Biochemist: The target is a CENP-V/GFA domain-containing protein from Pseudomonadota, with this sequence: MADTGDLEGGCLCGAVRYRISGAMAPTGVAYCHCRTCRRSSGAPVMAWATFPAASVWLTRGVPAAHASSPKALRQFCPACGTQLFFAYTEGEPELDVSLGSLDDPTALVPAYHIWTSSRLPWFETADSLPRHADDGPDWSPYRTDP

The starting minibinder is: NKAKEKQKEIEKFFKENEEEFKKAKDPSYYERFKGFKRTFNNVSEKYKDDPEILYLYLKLIYRSLKALLELVKSQ

Folding the sequences together gives this model.
Amino acid sequence: MADTGDLEGGCLCGAVRYRISGAMAPTGVAYCHCRTCRRSSGAPVMAWATFPAASVWLTRGVPAAHASSPKALRQFCPACGTQLFFAYTEGEPELDVSLGSLDDPTALVPAYHIWTSSRLPWFETADSLPRHADDGPDWSPYRTDP
Amino acid sequence: NKAKEKQKEIEKFFKENEEEFKKAKDPSYYERFKGFKRTFNNVSEKYKDDPEILYLYLKLIYRSLKALLELVKSQ
């Protein structure tokens, strides 16, 4: 019985499952309004938690991948379509995990919005979080503490 | 072929570092290592006919493995 405080999640149909080390805090949690997030999910916005890539591993199945740019992959369940991960293939080894795919996302609270230049005008959230027209701040409250 | 070169690089990584992961103080490191190895094998088969996607996926796998090894060594 290894209850390490790890997070778990997966797709709708259960074919793909993952685990996130509880010892690793996210480096950022954000709403993304970009067009690619809307088209890939079918939702007006996605919410992502960014983790060190080494802290996230698959425990069942393998997602399909789509190269949304020469340096970026979006990963999703090939059976049910659930969007699971986003990553750049270069730079800091980080992995975005969709909040909606976590078994319990309630502790991972978004701290800002990115790509609000693409926000649908009929969709707003009732918060005062920072809004960034593009890909967000050089820093994050998750990233700069101690 | 870039994908084949990256596959050989990752296979060498697994061979050279498996004992380091096995002896790690926290047994979860070896479970994560094995998880990445399973992912590597499955991705290599699934995308064998799409070397551009395969290469990108292998780059993600490899950088995750390197970062994981750094964590093991910091134990």
């Amino acid at each position: 019985m290894a209850d390490t405080g790890d997070l778990e999640g997966g797709c709708l149909c259960g074919a793909v499952r993952y685990r996130i080390s509880g010892a690793m805090a996210p480096t950022g949690v954000a709403y993304c309004h970009c067009r690619t997030c809307r088209r890939s999910s079918g939702a007006p916005v996605m919410a992502w938690a960014t983790f060190p890539a080494a802290s996230v591993w698959l425990t069942r199945g393998v997602p399909a991948a789509h190269a949304s740019s020469p340096k970026a992959l979006r990963q999703f369940c090939p059976a049910c379509g659930t969007q699971l991960f986003f990553a750049y293939t270069e730079g800091e080894p980080e992995l975005d995990v969709s909040l909606g795919s976590l078994d319990d996302p309630t502790a991972l609270v978004p701290a800002y919005h990115i790509w609000t230049s693409s926000r649908l005008p009929w969709f707003e959230t009732a918060d005062s979080l920072p809004r960034h027209a593009d890909d967000g701040p050089d820093w994050s409250p998750y990233r700069t503490d101690p | 072929n870039k994908a084949k070169e990256k596959q050989k690089e990752i296979e060498k990584f697994f061979k050279e570092n498996e004992e380091e992961f096995k002896k790690a103080k926290d047994p979860s490191y070896y479970e994560r290592f094995k998880g990445f190895k399973r992912t590597f094998n499955n991705v290599s088969e699934k995308y064998k006919d799409d070397p551009e996607i395969l290469y990108l996926y292998l780059k993600l796998i490899y950088r995750s493995l390197k970062a994981l090894l750094e964590l093991v060594k910091s134990q």

Structural biologist: All the structures and outcomes we discuss are computed predictions, not laboratory measurements.

Biochemist: What happens with methionine in place of Lys46, on the binder's second helix?

Structural biologist: That design is superior by the score and becomes the current lead. Lysine only grazes the target's Val62, Pro63, Ala64 and Pro78, and methionine grazes the first three. The contacts hardly change, but an uncharged side chain probably suits this nonpolar patch better.

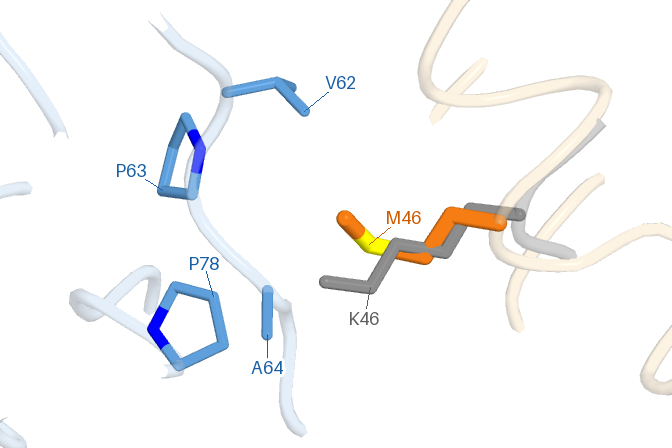
Methionine (orange) in place of Lys46 (gray), with target residues Val62, Pro63, Ala64 and Pro78 in blue. In every panel, a dashed line is a polar contact in that particular model; a bond that most other predictions lack is treated as absent in the text.

Biochemist: And arginine in place of Glu31, with lysine in place of Arg63?

Structural biologist: Far inferior by the score. Position 31, on the second helix, loses a faint contact with the target's Trp57. On the third helix, lysine keeps most of arginine's backbone hydrogen bonds and its packing along the target's Tyr88 to Pro93 stretch. Such modest changes don't explain the large drop.

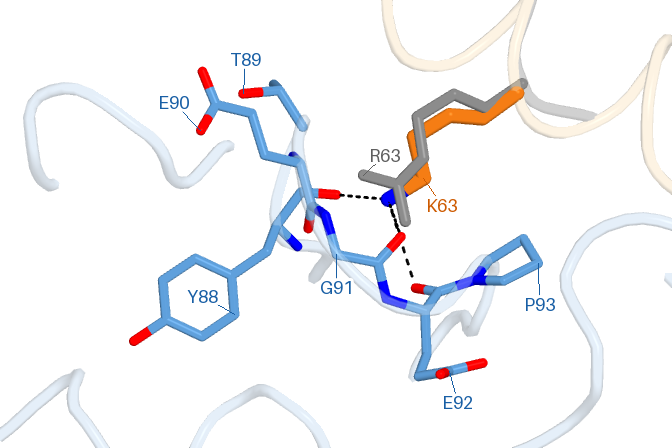
Lysine in place of Arg63, beside target residues Tyr88 through Pro93.

Biochemist: What about aspartate in place of Arg38 and methionine in place of Leu68?

Structural biologist: By the score it is about level with the current lead, which stays. Aspartate gives up arginine's hydrogen bond from the second helix to the target's Leu58 backbone. On the third helix, methionine rests against the target's Ala54 as leucine does.

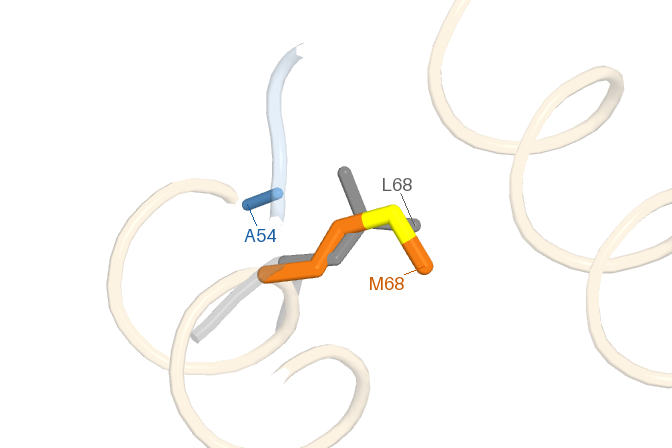
Methionine in place of Leu68, with the target's Ala54.

Biochemist: How does leucine in place of Phe14 fare, together with isoleucine in place of Asn42?

Structural biologist: The pair is superior by the score, and both carry forward. Position 14, on the first helix, has no lasting target contact either way. On the second helix, isoleucine meets the target's Val62 as asparagine does, and the binder's Met46 now settles there too. A hydrocarbon is plausibly a better partner for valine than a polar amide, though neither substitution is tested alone.

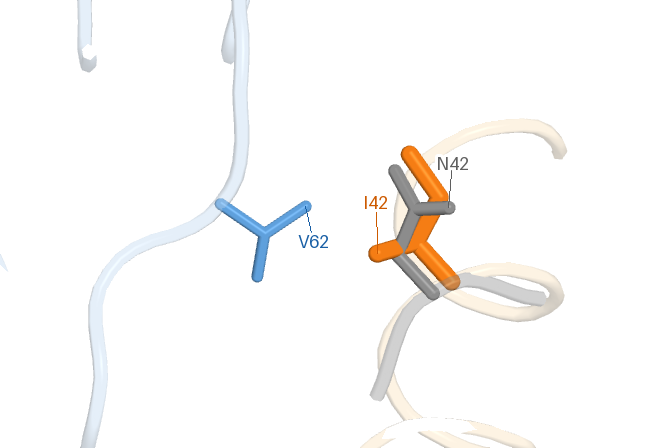
Isoleucine in place of Asn42, with the target's Val62.

Biochemist: Suppose we have tyrosine in place of Arg32 and serine in place of Tyr57.

Structural biologist: The design is far inferior by the score, and no reliable binding arrangement emerges. In the current lead, Arg32 on the second helix hydrogen-bonds to the target's Ala54 backbone and lies against its Trp57. The binder's Tyr57, on the third helix, contacts the target's Val62, Ala65, Leu73 and Gln75, hydrogen-bonding to Gln75 and the Pro63 backbone. Losing either set could be responsible.

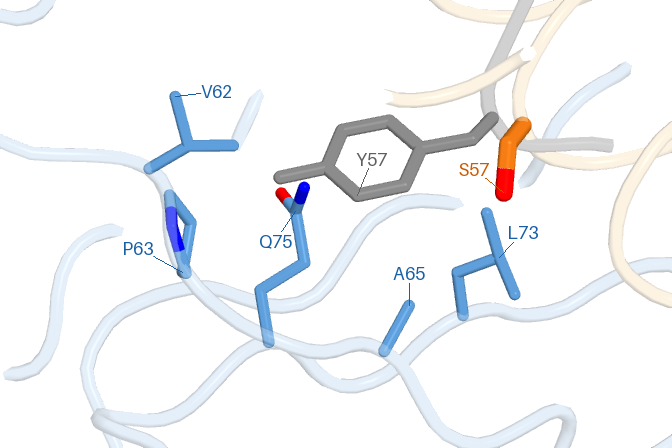
Serine in place of Tyr57, with target residues Val62, Pro63, Ala65, Leu73 and Gln75.

Biochemist: What does tryptophan in place of Ile53 do?

Structural biologist: It makes the design far inferior by the score. This third-helix isoleucine sits against the target's Ala67. Tryptophan reaches the neighbouring His66 as well, but the binder's Tyr57 loses contact with the target's Leu73. I infer that the bulky ring disturbs the packing nearby.

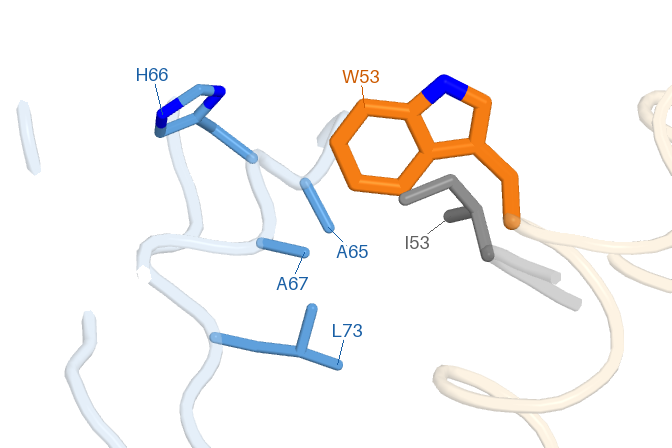
Tryptophan in place of Ile53, near target residues Ala65, His66, Ala67 and Leu73.

Biochemist: And glutamate in place of Tyr57, with threonine in place of Ser64?

Structural biologist: Inferior by the score. Glutamate still touches the target's Ala65 and Leu73 and hydrogen-bonds to Gln75, but loses the Pro63 bond and the packing against Val62 and Gln75. Threonine, further along the third helix, adds the target's Ala54 to serine's Ala53 contact. A charge replacing a ring in largely nonpolar surroundings is a likely cost, though threonine may contribute.

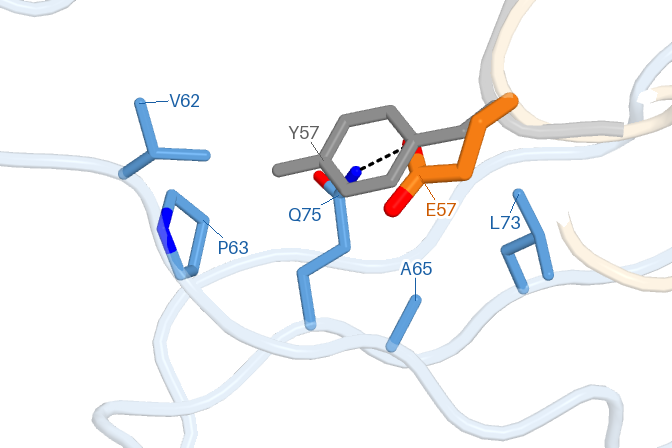
Glutamate in place of Tyr57, with target residues Val62, Pro63, Ala65, Leu73 and Gln75.

Biochemist: What about glutamine in place of Tyr57 and methionine in place of Ser64?

Structural biologist: By the score, that is far inferior to the current lead. Glutamine keeps the same reduced contacts as glutamate, so charge alone seems not to be the problem. Methionine reaches the target's Ala53 and Leu95, while the binder's Phe36, Met46 and Leu60 lose their respective contacts with the target's Ala54, Val62 and Leu73. The missing ring, the added bulk or both may loosen the fit.

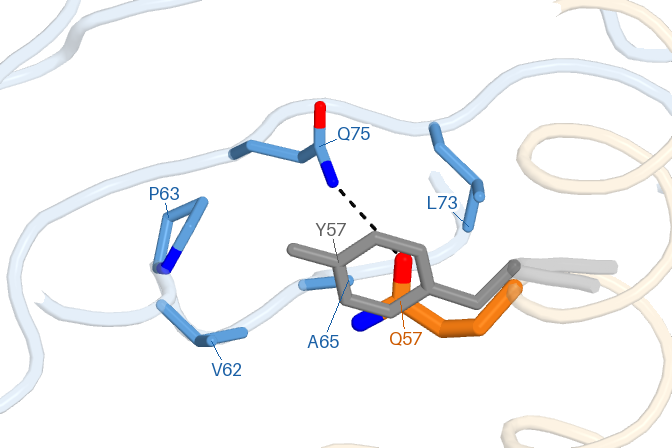
Glutamine in place of Tyr57, with target residues Val62, Pro63, Ala65, Leu73 and Gln75.

Biochemist: How about serine in place of Gly35 and phenylalanine in place of Tyr47, both on the second helix?

Structural biologist: This design is superior by the score and takes over as the current lead. Glycine only skims the target's Trp57 and Leu58, whereas serine presses against Trp57 and hydrogen-bonds to the Leu58 backbone. Phenylalanine trades tyrosine's hydrogen bond to the target's Ala65 backbone for packing against Ala64 and Ala65. Together these gains apparently outweigh the target contacts lost by the binder's Phe36 and Arg38.

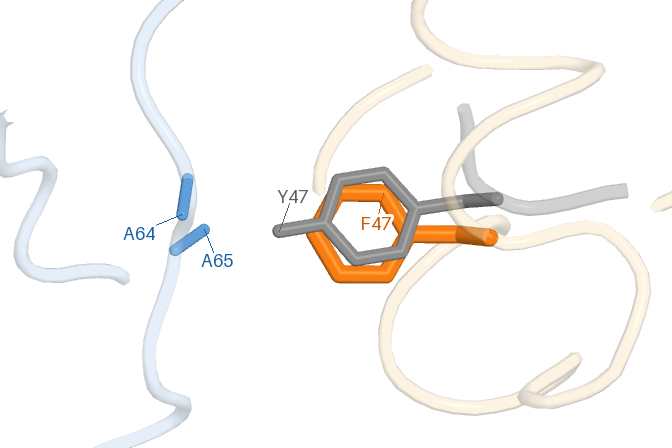
Phenylalanine in place of Tyr47, with the target's Ala64 and Ala65.

Biochemist: And leucine in place of Asn41?

Structural biologist: Essentially unchanged by the score, so it is not kept. Neither residue at this second-helix position makes steady contact with the target, which may be why it matters little.

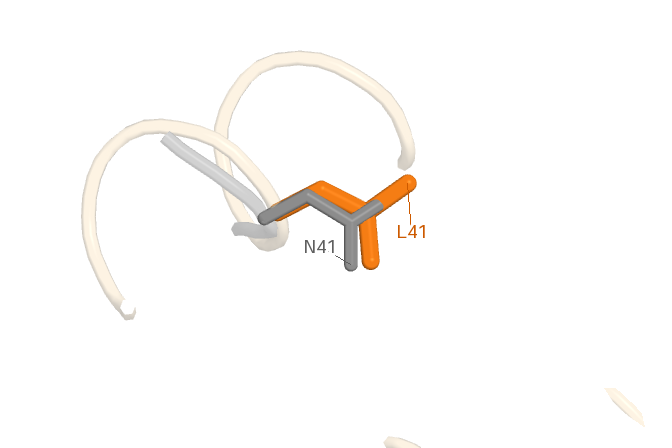
Leucine in place of Asn41, with no target residue near enough to draw.

Biochemist: What comes of valine in place of Arg32 and tyrosine in place of Arg63?

Structural biologist: The result is inferior by the score. Valine still meets the target's Trp57, but its side chain cannot hydrogen-bond to Ala54. Tyrosine keeps only the target's Pro93, losing arginine's Thr89 contact and backbone bonds to Glu90, Gly91 and Glu92. Packing shifts elsewhere too, so the cost can't be assigned to one substitution.

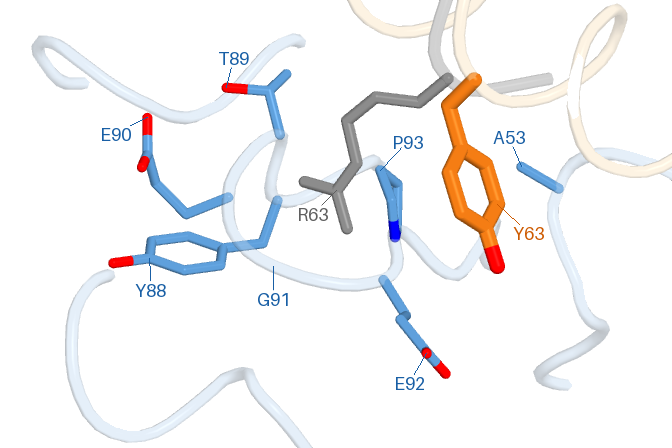
Tyrosine in place of Arg63, with target residues Ala53 and Tyr88 through Pro93.

Biochemist: Take tryptophan in place of Leu56, with isoleucine in place of Ser64.

Structural biologist: That third-helix pair is inferior by the score. Tryptophan meets the target's Pro70, Leu73 and Thr89 just as leucine does, and isoleucine sits more firmly than serine against its Ala53 and Ala54. However, the binder's Lys59 and Leu60 come away from the target's Thr89, and Leu60 also leaves Leu73. The larger side chains may prop the helix off the surface.

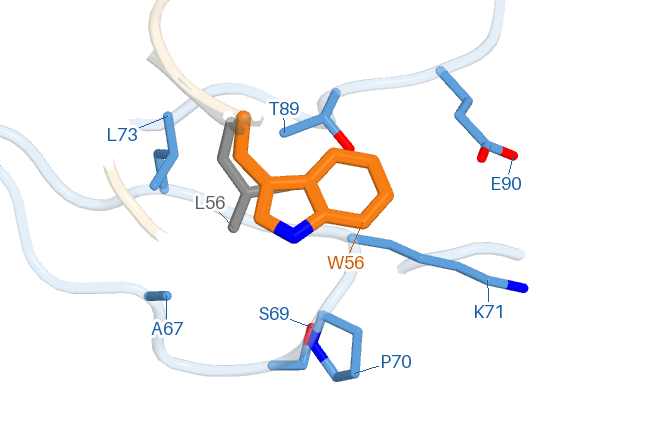
Tryptophan in place of Leu56, with target residues including Pro70, Leu73 and Thr89.

Biochemist: What about asparagine in place of Arg63, alone?

Structural biologist: Far inferior by the score, and the binder is predicted to sit differently. Arginine's contacts with the target's Thr89 to Pro93 loop give way to a hydrogen bond with the target's Ala53 backbone. Asparagine is probably too short to lie along that loop.

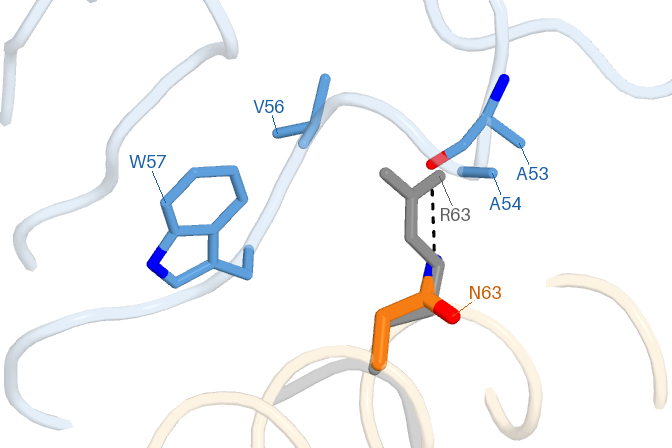
Asparagine in place of Arg63, with the old binder overlaid on the new pose, near target residues Ala53, Ala54, Val56 and Trp57.

Biochemist: And isoleucine in place of Arg38, with tyrosine in place of Leu56?

Structural biologist: By the score, this design is far inferior. Isoleucine loses arginine's glancing contact with the target's Leu58. Tyrosine retains the target's Leu73 and Thr89 but misses Pro70. As with tryptophan, an aromatic ring may fit less well than leucine, but these small contact changes don't account for so large a fall.

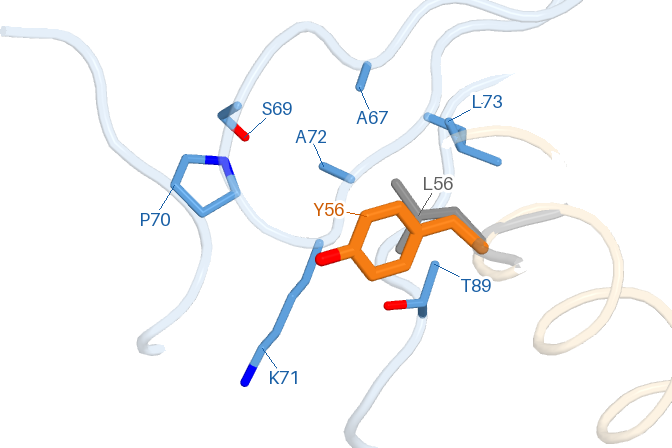
Tyrosine in place of Leu56, with target residues including Pro70, Leu73 and Thr89.

Biochemist: How does lysine in place of Arg38 compare?

Structural biologist: It is roughly tied by the score, and the current lead stands. Arginine only brushes the target's Leu58 and lysine makes no stable contact, so there seems little to lose.

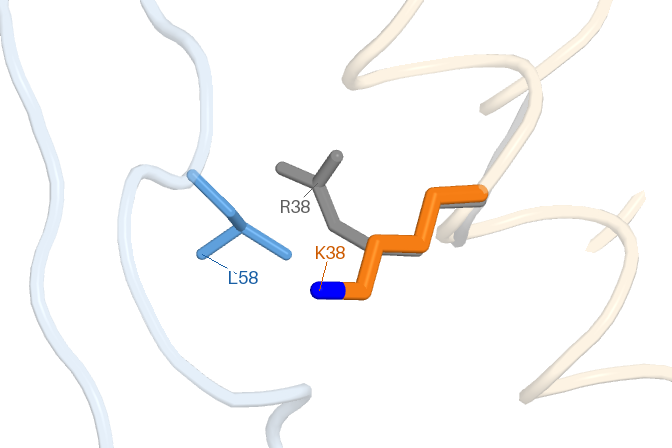
Lysine in place of Arg38, with the target's Leu58.

Biochemist: And methionine in place of Arg63?

Structural biologist: About equal by the score, so arginine stays. Methionine forfeits the hydrogen bonds to the target's loop but lies along its Thr89, Glu90 and Pro93. Meanwhile the binder's Ala67 reaches that proline, and its Arg38 regains the bond to the target's Leu58 backbone. This suggests that packing by a long, flexible chain, with those adjustments, can stand in for arginine's hydrogen bonds.

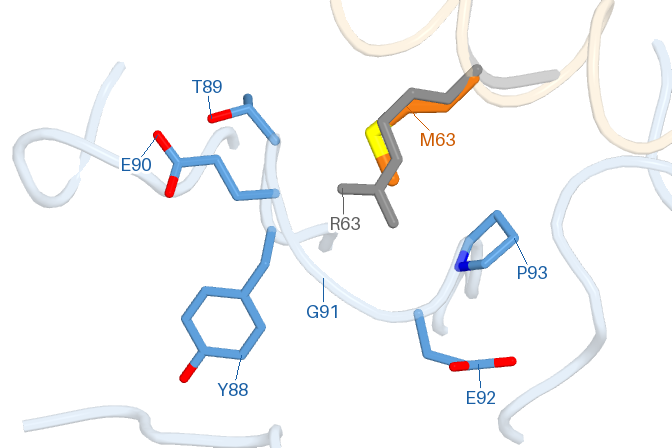
Methionine in place of Arg63, beside target residues Tyr88 through Pro93.

Biochemist: What about phenylalanine in place of Leu60 and proline in place of Arg63?

Structural biologist: That combination is far inferior by the score. Leucine nestles among the target's Leu73, Ala87 and Thr89, whereas phenylalanine keeps Ala87 and shifts to Ala53 and Leu95. Proline retains only the target's Pro93 and, lacking a backbone amide hydrogen, may distort the third helix. Either substitution could do the damage.

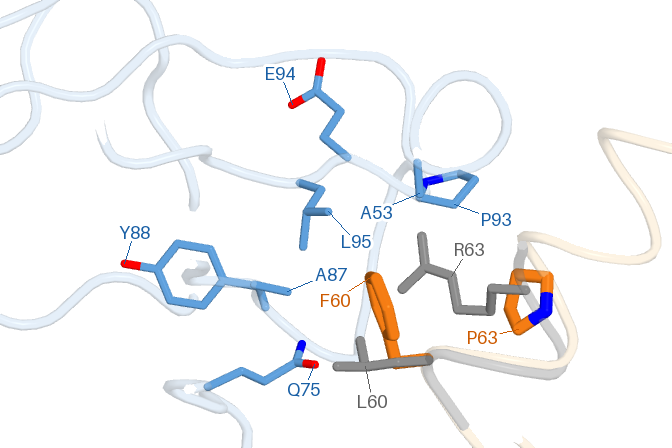
Phenylalanine in place of Leu60 and proline in place of Arg63, with target residues including Ala53, Ala87, Pro93 and Leu95.

Biochemist: Which design is best overall?

Structural biologist: The one carrying Leu14, Ser35, Ile42, Met46 and Phe47. It is far superior to the start by the score, and its interface is predicted with confidence. Its sequence is: NKAKEKQKEIEKFLKENEEEFKKAKDPSYYERFKSFKRTFNIVSEMFKDDPEILYLYLKLIYRSLKALLELVKSQ

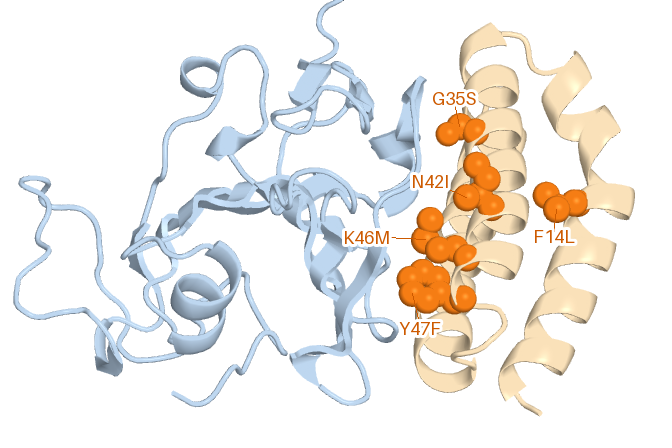
The whole final complex, with the target pale blue, the binder pale orange and side chains that differ from the start as orange spheres.

Biochemist: So what does this target want from a binder?

Structural biologist: On the binder's second helix, the predictions favor nonpolar side chains at 42, 46 and 47, covering the target's Val62, Ala64 and Ala65. Beside them, Arg32 and Ser35 lie against the target's Trp57 and hydrogen-bond to nearby backbone. Of the retained substitutions, only Met46 shows its benefit alone.

On the third helix, they favor Tyr57, whose ring packs while its hydroxyl hydrogen-bonds, and medium-sized aliphatic residues at 53, 56 and 60 against the target's Ala67, Leu73 and Thr89. Binder position 63 appears to need a long, flexible side chain along the target's Thr89 to Pro93 loop. Arginine or methionine serves, while lysine remains doubtful.

They disfavor tryptophan at 53 and asparagine at 63. Less certainly, since the evidence comes from paired substitutions, they also argue against replacing Arg32 or Tyr57, enlarging Ser64, placing aromatic rings at 56, 60 or 63, and putting proline within the third helix.